Scientist: The target is an RNA 2'-phosphotransferase from an unclassified Chloroflexota, possibly just one domain: MENHETAQENTGLSPRLVKLSKFLSLLLYHRSARFPIPLDEEDYANLDQVLRILKGLPNFRWAGRGDVETVVNTQGRRRFEIDNEGIRIRALRGHETPDATED

The starting binder is a 65-residue minibinder: NEEAEKFARLVLKELFSEEEIREVREEVRDMIEYFEKKGFENMSEEEREIFEFLRFLYNLLKNFQ

Folding the sequences together gives this model.
């Protein structure tokens, strides 16, 4: 069932990738058009803009596209989604499933 | 704005423990200090926007209940 090279790689991220995941949540759950990363009507941000913001942050400038993709694809619970074209990213809101949001 | 802050606080409660909130707040504070040391006049326009965003986040995180 867990058929990875180590037993916890799909359920856990390295400590710095955990920090990246938490910071991405802060970036992507905001609705203000005044933030550096506007969200469209489907709550997607442009992934290149996200990466540009990370490069400007001293604590996250190490993070590239591959690190963000790892965060998106290596989650015990789905928190983010990249669109089919690889252009946009969104946080999966707690309102997607009513029970999960309100609990 | 108030709607954005309310929504962000709900997300923070779902994603983070109180200890994790403190850790993220301190990390955001560290990044703010980096930019303060650099000086506003030495920041690019993008860096100034990032700096203002970090200040917004810090206020959100320090007022978390």
């Amino acid at each position: 069932m867990e058929n990875h090279e180590t037993a916890q790689e799909n359920t856990g991220l390295s400590p710095r990738l955990v920090k990246l995941s938490k910071f991405l949540s802060l970036l992507l759950y905001h609705r203000s058009a005044r933030f550096p990363i506007p969200l469209d009507e489907e709550d997607y941000a442009n992934l290149d803009q996200v990466l540009r913001i990370l490069k400007g942050l001293p604590n996250f400038r190490w993070a590239g596209r591959g690190d963000v993709e790892t965060v998106v694809n290596t989650q015990g619970r789905r928190r983010f989604e990249i669109d089919n074209e690889g252009i946009r990213i969104r946080a999966l809101r707690g309102h997607e499933t009513p029970d999960a949001t309100e609990d | 704005n108030e709607e954005a802050e309310k929504f962000a606080r709900l997300v923070l409660k779902e994603l983070f423990s109180e200890e994790e909130i403190r850790e993220v707040r301190e990390e955001v504070r560290d990044m703010i200090e980096y930019f303060e040391k650099k000086g506003f006049e030495n920041m690019s326009e993008e860096e100034r926007e990032i700096f203002e965003f970090l200040r917004f986040l810090y206020n959100l995180l320090k007022n978390f209940q």

Where does it sit?

Colleague: Its three helices cover a hydrophobic patch of target Phe23, Leu26, Leu27, Phe35 and Leu57, bordered by Lys22, Tyr29 and Asn59. All structures and binding effects here are model predictions, not laboratory measurements. Mutations are in the binder; three-letter names mean target residues unless marked otherwise.

Scientist: What about glutamate 49 to tryptophan and leucine 54 to methionine, in helix 3? The glutamate has no steady contact; the leucine touches Leu57.

Colleague: Predicted affinity holds level, so the baseline stays. Tryptophan reaches Phe35 and Ile53, and methionine adds Phe23, but this extra packing brings no evident benefit.

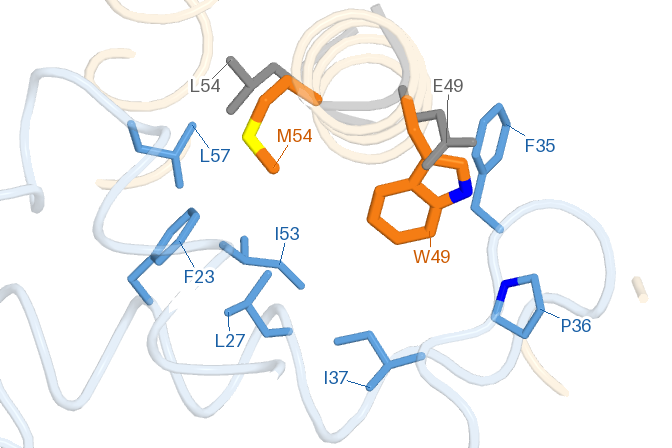
Leucine 54 to methionine and glutamate 49 to tryptophan near Phe23, Phe35 and Leu57, with old side chains gray, new ones orange and target residues blue. In every panel, a dashed line is a polar contact in that particular model; a bond that most other predictions lack is treated as absent in the text.

Scientist: And valine 11 to arginine, tyrosine 34 to phenylalanine and glutamate 49 to arginine? In helix 1, valine touches Tyr29; in helix 2, tyrosine contacts Pro58 and hydrogen-bonds to Arg61.

Colleague: That is a predicted gain, and becomes the baseline. Arginine 11 keeps Tyr29 and adds a backbone hydrogen bond there, phenylalanine retains only Pro58, and arginine 49 finds no steady partner. Binder Glu5 gains a salt bridge to Arg34. Firmer anchoring of helix 1 may help, though no mutation is isolated.

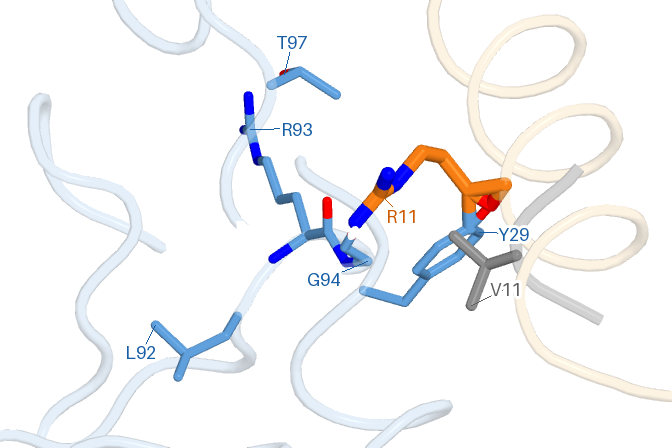
Valine 11 to arginine beside Tyr29 and Arg93.

Scientist: Suppose we change asparagine 1 to glutamine, arginine 11 to phenylalanine, methionine 31 to tyrosine and phenylalanine 34 to methionine? Position 1 is free, 11 holds Tyr29, 34 meets Pro58, and 31 lies against Phe23 and Leu57 through Phe60.

Colleague: Predicted affinity is essentially unchanged. The binder shifts: phenylalanine 11 covers Ser25, Leu26 and Tyr29, while tyrosine hydrogen-bonds to Asn59 but leaves Phe23 and Phe60. Gains and losses may cancel.

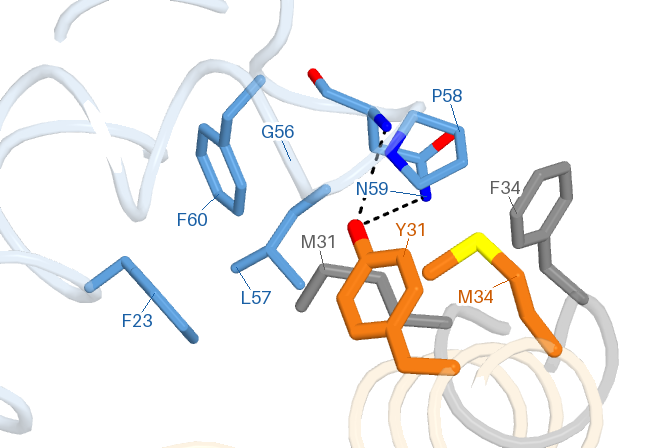
Methionine 31 to tyrosine and phenylalanine 34 to methionine near Pro58 and Asn59.

Scientist: In helix 3, what of isoleucine 50 to phenylalanine, phenylalanine 53 to methionine, leucine 57 to glutamine and leucine 61 to arginine? Position 50 touches Ile53, Gly56 and Leu57; 53 touches Leu27, Phe35 and Pro36; 57 and 61 share Leu26, with 57 also on Phe23.

Colleague: Predicted affinity falls sharply, and no reliable binding mode emerges. Reshaping so much of the hydrophobic face while adding a charge probably spoils the fit.

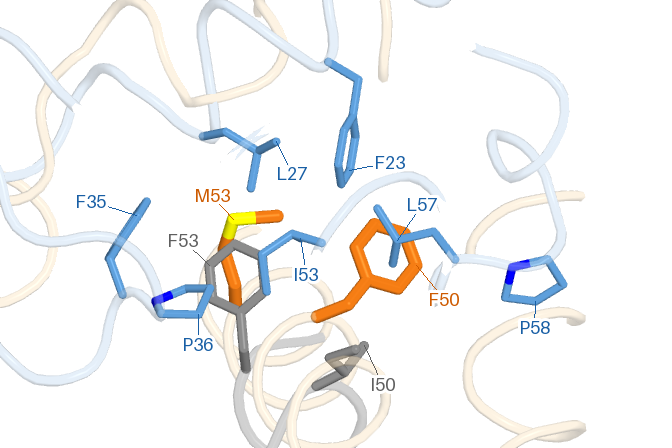
Isoleucine 50 to phenylalanine and phenylalanine 53 to methionine near Phe35 and Leu57, overlaid on the earlier pose.

Scientist: Take glutamate 5 to lysine and glutamate 27 to arginine. They form salt bridges with Arg34 and Lys19, respectively, and 27 hydrogen-bonds to Asn59.

Colleague: A large predicted loss follows, with the binder's placement uncertain. Both reversals put positive charge where a positive target residue was the partner, so repulsion is plausible.

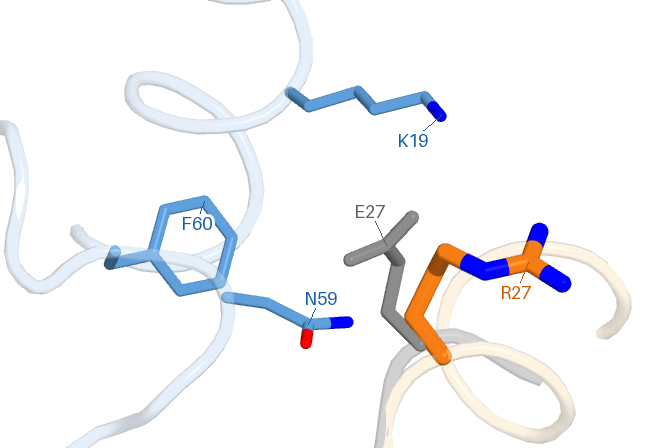
Glutamate 27 to arginine near Lys19 and Asn59, overlaid on the earlier pose.

Scientist: How about alanine 4 to valine and leucine 54 to glutamate? Alanine makes a backbone hydrogen bond with His30, and leucine rests on Leu57.

Colleague: The pair is expected to reduce affinity greatly. Valine only grazes His30 and Ser32, glutamate hardly reaches Phe23, and helix 1 loses its Arg34 bridge. A carboxylate beside the hydrophobic patch may be costly to strip of water.

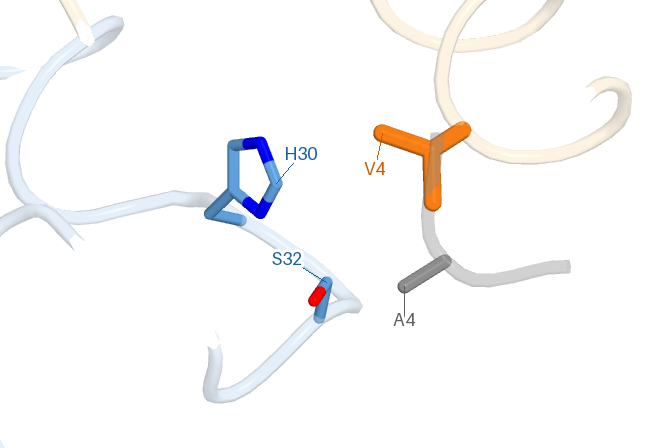
Alanine 4 to valine by His30 and Ser32.

Scientist: And arginine 11 to lysine with methionine 31 to glycine, at the Tyr29 and Phe23–Phe60 contacts?

Colleague: Predicted affinity falls. Lysine keeps Tyr29 without the hydrogen bond, and glycine just brushes Pro58 and Asn59. Removing that side chain likely leaves a gap and loosens helix 2.

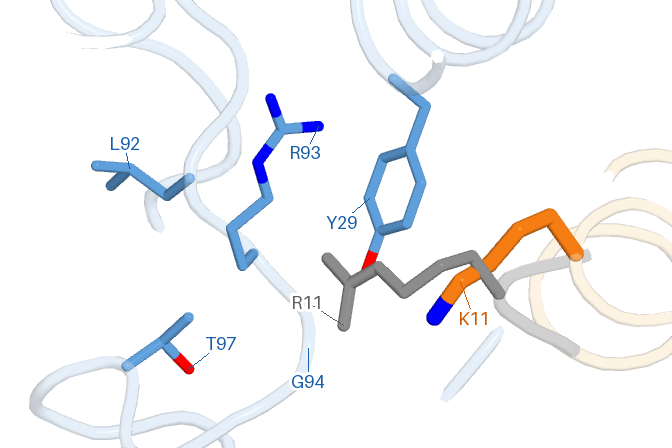
Arginine 11 to lysine near Tyr29 and Arg93.

Scientist: What happens with alanine 4 to serine, at His30, and glutamate 20 to aspartate, where helix 2 forms a salt bridge with Lys22?

Colleague: There is no clear predicted change. Serine lets go of His30, while aspartate keeps the bridge, suggesting that either acid length serves.

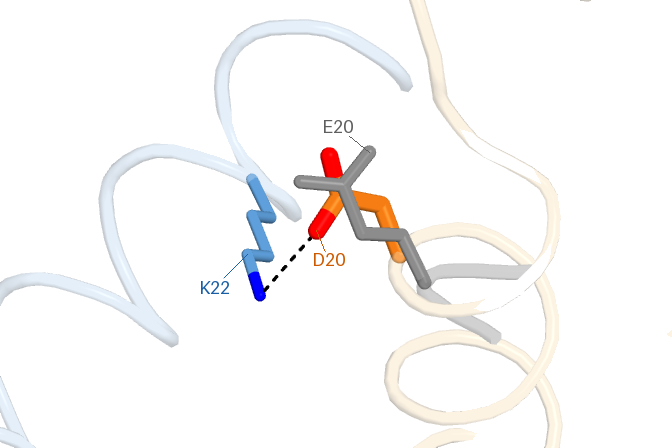
Glutamate 20 to aspartate beside Lys22.

Scientist: Consider alanine 8 to valine, glutamate 27 to serine and isoleucine 50 to threonine. Alanine contacts Tyr29 and His30, glutamate holds Lys19 and Asn59, and isoleucine spans Ile53, Gly56 and Leu57.

Colleague: In the predictions, this variant scores far below the baseline. Valine loses both contacts, serine keeps only Asn59, and threonine only Leu57. Thinner contact across all three helices may explain it.

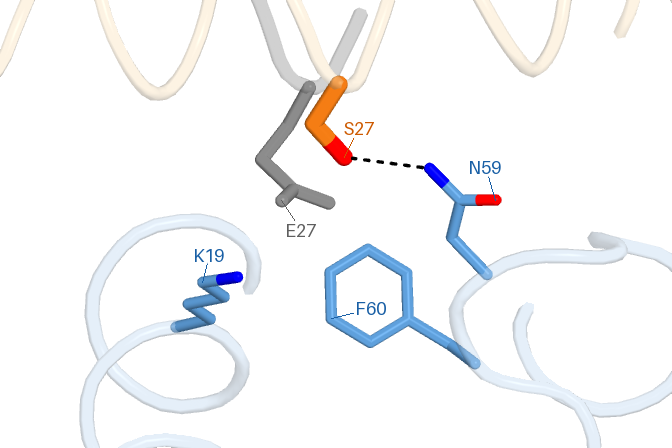
Glutamate 27 to serine near Lys19 and Asn59.

Scientist: What about methionine 31 to isoleucine and leucine 57 to glutamine? Both touch Phe23; methionine also covers Leu57 through Phe60, and leucine meets Leu26.

Colleague: Predicted affinity rises, making this the baseline. Isoleucine keeps all but Pro58, and glutamine only Leu26. The binder shifts, losing the Arg34 bridge, while binder Glu14 hydrogen-bonds to Tyr29 and binder Leu15 meets Ser25. The new seating may be the benefit. Evidently this glutamine is tolerable, despite its part in the earlier helix 3 loss.

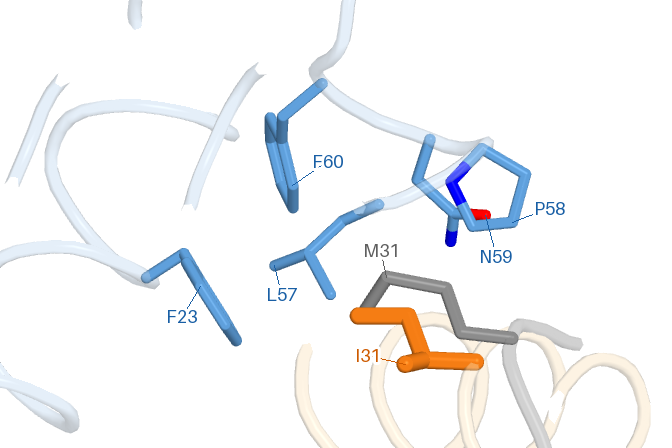
Methionine 31 to isoleucine among Phe23, Leu57 and Phe60.

Scientist: Then phenylalanine 7 to glutamate and glutamine 57 to alanine? The phenylalanine now has no steady partner, and glutamine touches Leu26.

Colleague: The predicted loss is large. Glutamate is also unpartnered and alanine still meets Leu26, so the contacts don't explain it.

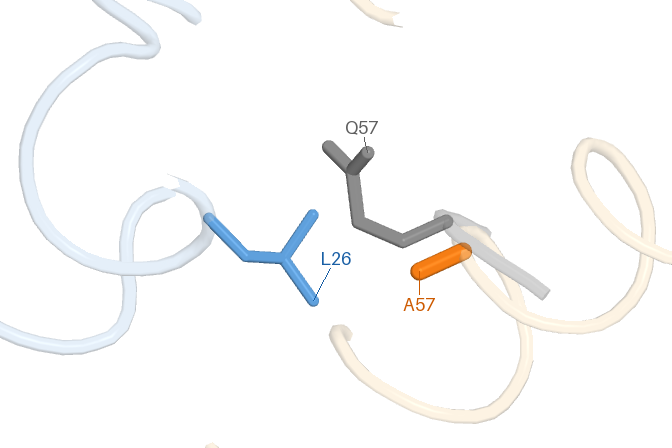
Glutamine 57 to alanine beside Leu26.

Scientist: How do phenylalanine 7 to tyrosine, arginine 11 to phenylalanine, valine 24 to arginine and glutamate 27 to leucine fare? Arginine lies on Tyr29 near the like-charged Arg31, valine touches Lys22, and glutamate still holds Lys19 and Asn59.

Colleague: Predicted affinity drops steeply. Tyrosine skims Arg31, phenylalanine meets Tyr29 and Arg31, arginine reaches Ser25 and Leu26, and leucine contacts Lys19, Phe23 and Phe60. The binder moves, losing the hydrogen bond from its Glu14 to Tyr29. A long cation replacing valine near Lys22 may be responsible.

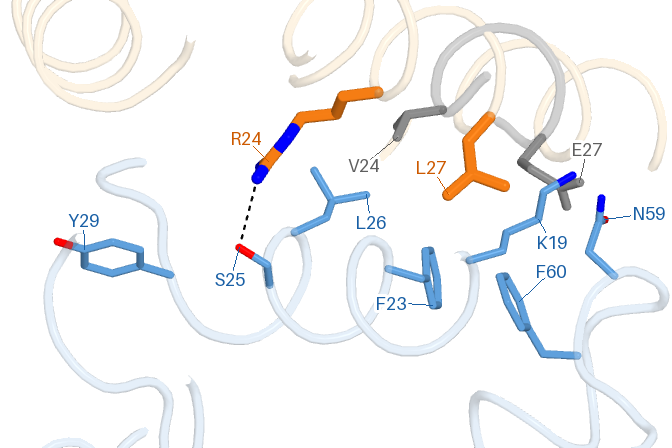
Glutamate 27 to leucine and valine 24 to arginine near Phe23, Ser25 and Leu26.

Scientist: And leucine 10 to arginine, arginine 11 to tryptophan, glutamate 27 to serine and leucine 54 to tyrosine? Position 10 is free, 11 is on Tyr29, 27 on Lys19 and Asn59, and 54 now on Phe23.

Colleague: These are expected to reduce affinity substantially, and the model finds no convincing arrangement. Crowding by the aromatics is possible. Serine 27 appears in both this and an earlier large loss, though never alone.

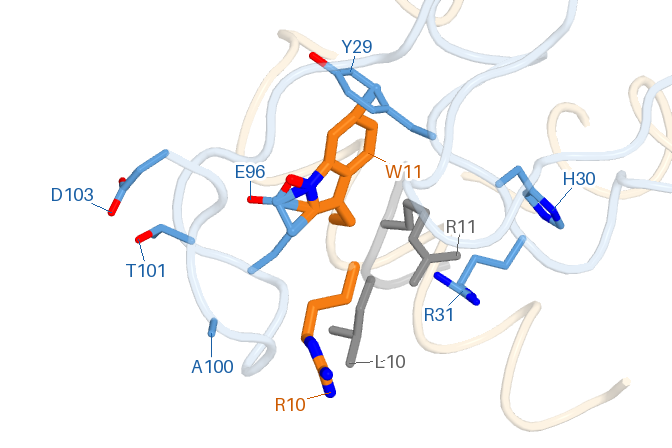
Arginine 11 to tryptophan and leucine 10 to arginine near Tyr29 and Arg31, overlaid on the earlier pose.

Scientist: Take glutamate 27 to leucine, phenylalanine 35 to leucine, glutamate 46 to aspartate and isoleucine 50 to leucine. Besides 27's polar contacts, 35 touches Leu57, 46 bonds with Gln49 and Arg52, and 50 meets Pro36 and Ile53.

Colleague: The combination is expected to enhance affinity and becomes the baseline. Leucine 27 nestles against Lys19, Phe23, Asn59 and Phe60, and leucine 50 against Pro36 and Leu57. Position 35 disengages, and aspartate keeps only Gln49. Hydrophobic packing may outweigh the lost salt bridges, although leucine 27's opposite results show that its companions matter.

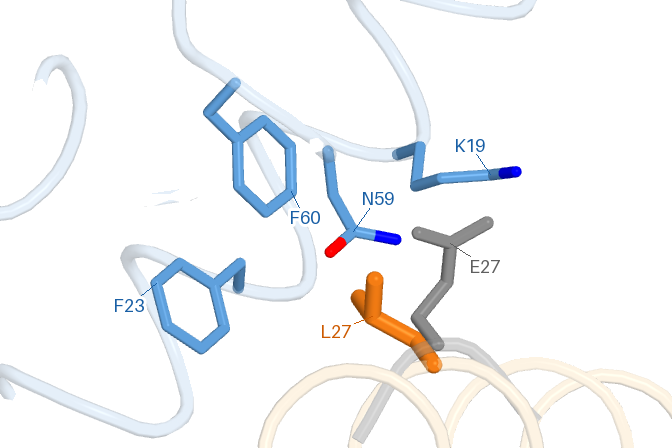
Glutamate 27 to leucine among Lys19, Phe23, Asn59 and Phe60.

Scientist: What of arginine 11 to tyrosine, glutamate 14 to aspartate and phenylalanine 16 to tryptophan? The first two contact Tyr29, glutamate also bonds with Arg93, and phenylalanine, in a loop, rests on Lys22.

Colleague: This variant scores below the baseline in predicted affinity. Tyrosine keeps Tyr29 and tryptophan adds Ser25, but aspartate loses both hydrogen bonds, perhaps because it is too short.

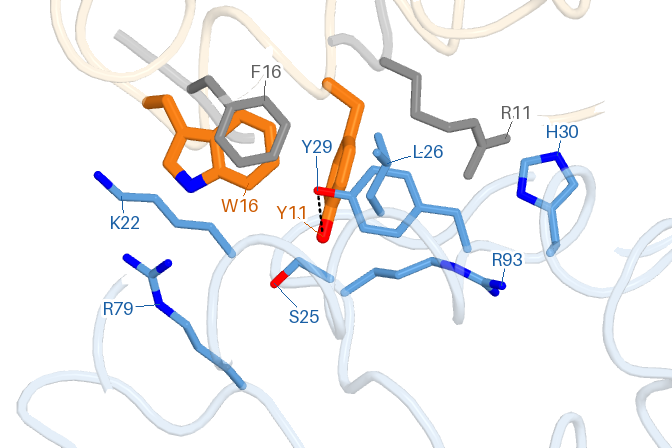
Arginine 11 to tyrosine and phenylalanine 16 to tryptophan near Lys22, Ser25 and Tyr29.

Scientist: And arginine 11 to methionine, glutamate 20 to aspartate and glutamate 23 to aspartate? Arginine sits by Tyr29 and Arg31; both acids pair with Lys22.

Colleague: Predicted affinity stays about level. Methionine lies against Tyr29 and Arg31, and both salt bridges survive, so position 11 apparently needs no charge.

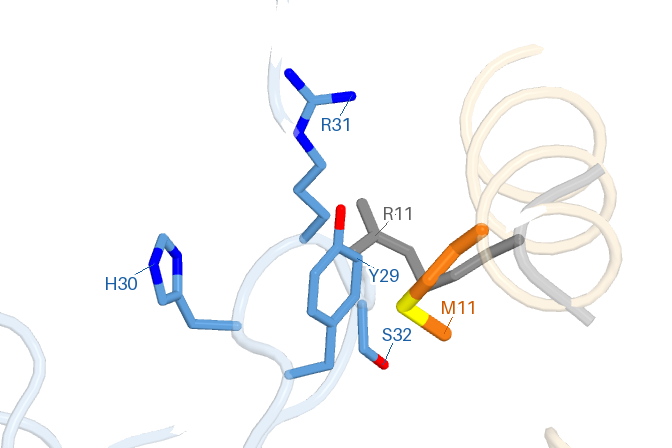
Arginine 11 to methionine near Tyr29 and Arg31.

Scientist: How about phenylalanine 34 to tyrosine, arginine 49 to alanine and leucine 50 to glutamine? Phenylalanine covers Leu57 and Pro58, arginine now touches Pro36, and leucine meets Pro36 and Leu57.

Colleague: It is a predicted loss. Tyrosine keeps only Pro58, alanine scarcely reaches Phe35, and glutamine moves to Ile53. Uncovering Pro36 and Leu57 probably costs more than a restored Arg52 salt bridge repays.

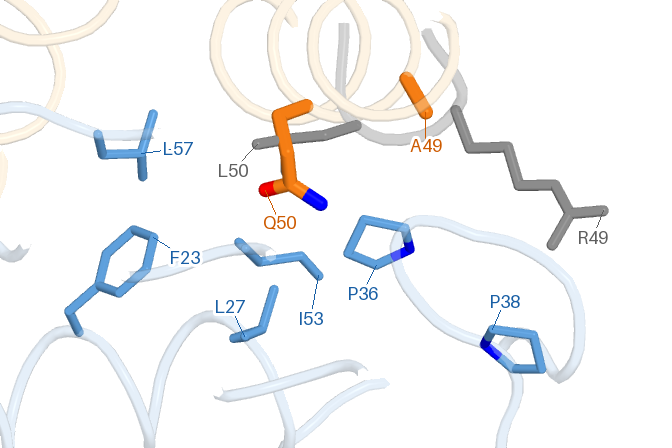
Leucine 50 to glutamine and arginine 49 to alanine near Pro36, Ile53 and Leu57.

Scientist: Which design is best overall?

Colleague: The baseline that introduced leucines 27, 35 and 50 with aspartate 46. Its modelled interface is confident, and its predicted affinity far exceeds the starting design's: NEEAEKFARLRLKELFSEEEIREVRELVRDIIEFLEKKGFENMSEDERRLFEFLRFQYNLLKNFQ

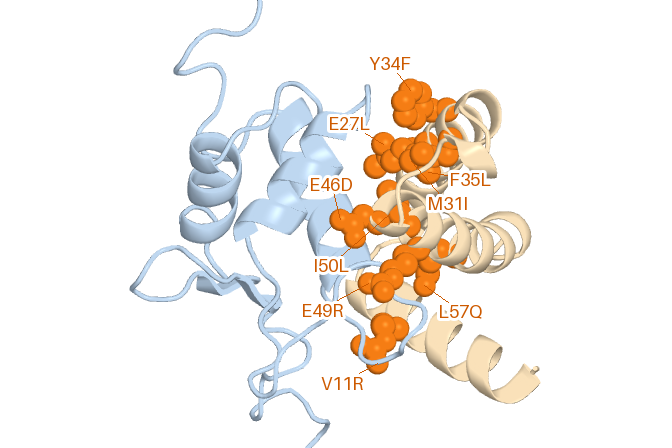
The final complex, target pale blue and binder pale orange, with side chains changed from the start as orange spheres.

Scientist: What does this target want from a binder?

Colleague: The predictions favor a hydrophobic center: binder Leu27 and Ile31 against target Phe23, binder Phe34 and Leu50 against target Leu57, and binder Phe53 across target Leu26, Leu27, Phe35 and Pro36. At the rim, they favor acids of either length at 20 and 23 for Lys22, and glutamate at 14 for Tyr29 and Arg93. Position 11 accepts arginine or methionine against Tyr29, and 57 accepts glutamine.

Since mutations came in groups, the cautions are inferences: avoid positive charge at 24 or 27, serine at 27, glycine at 31, polar residues at 50 and an acid at 54.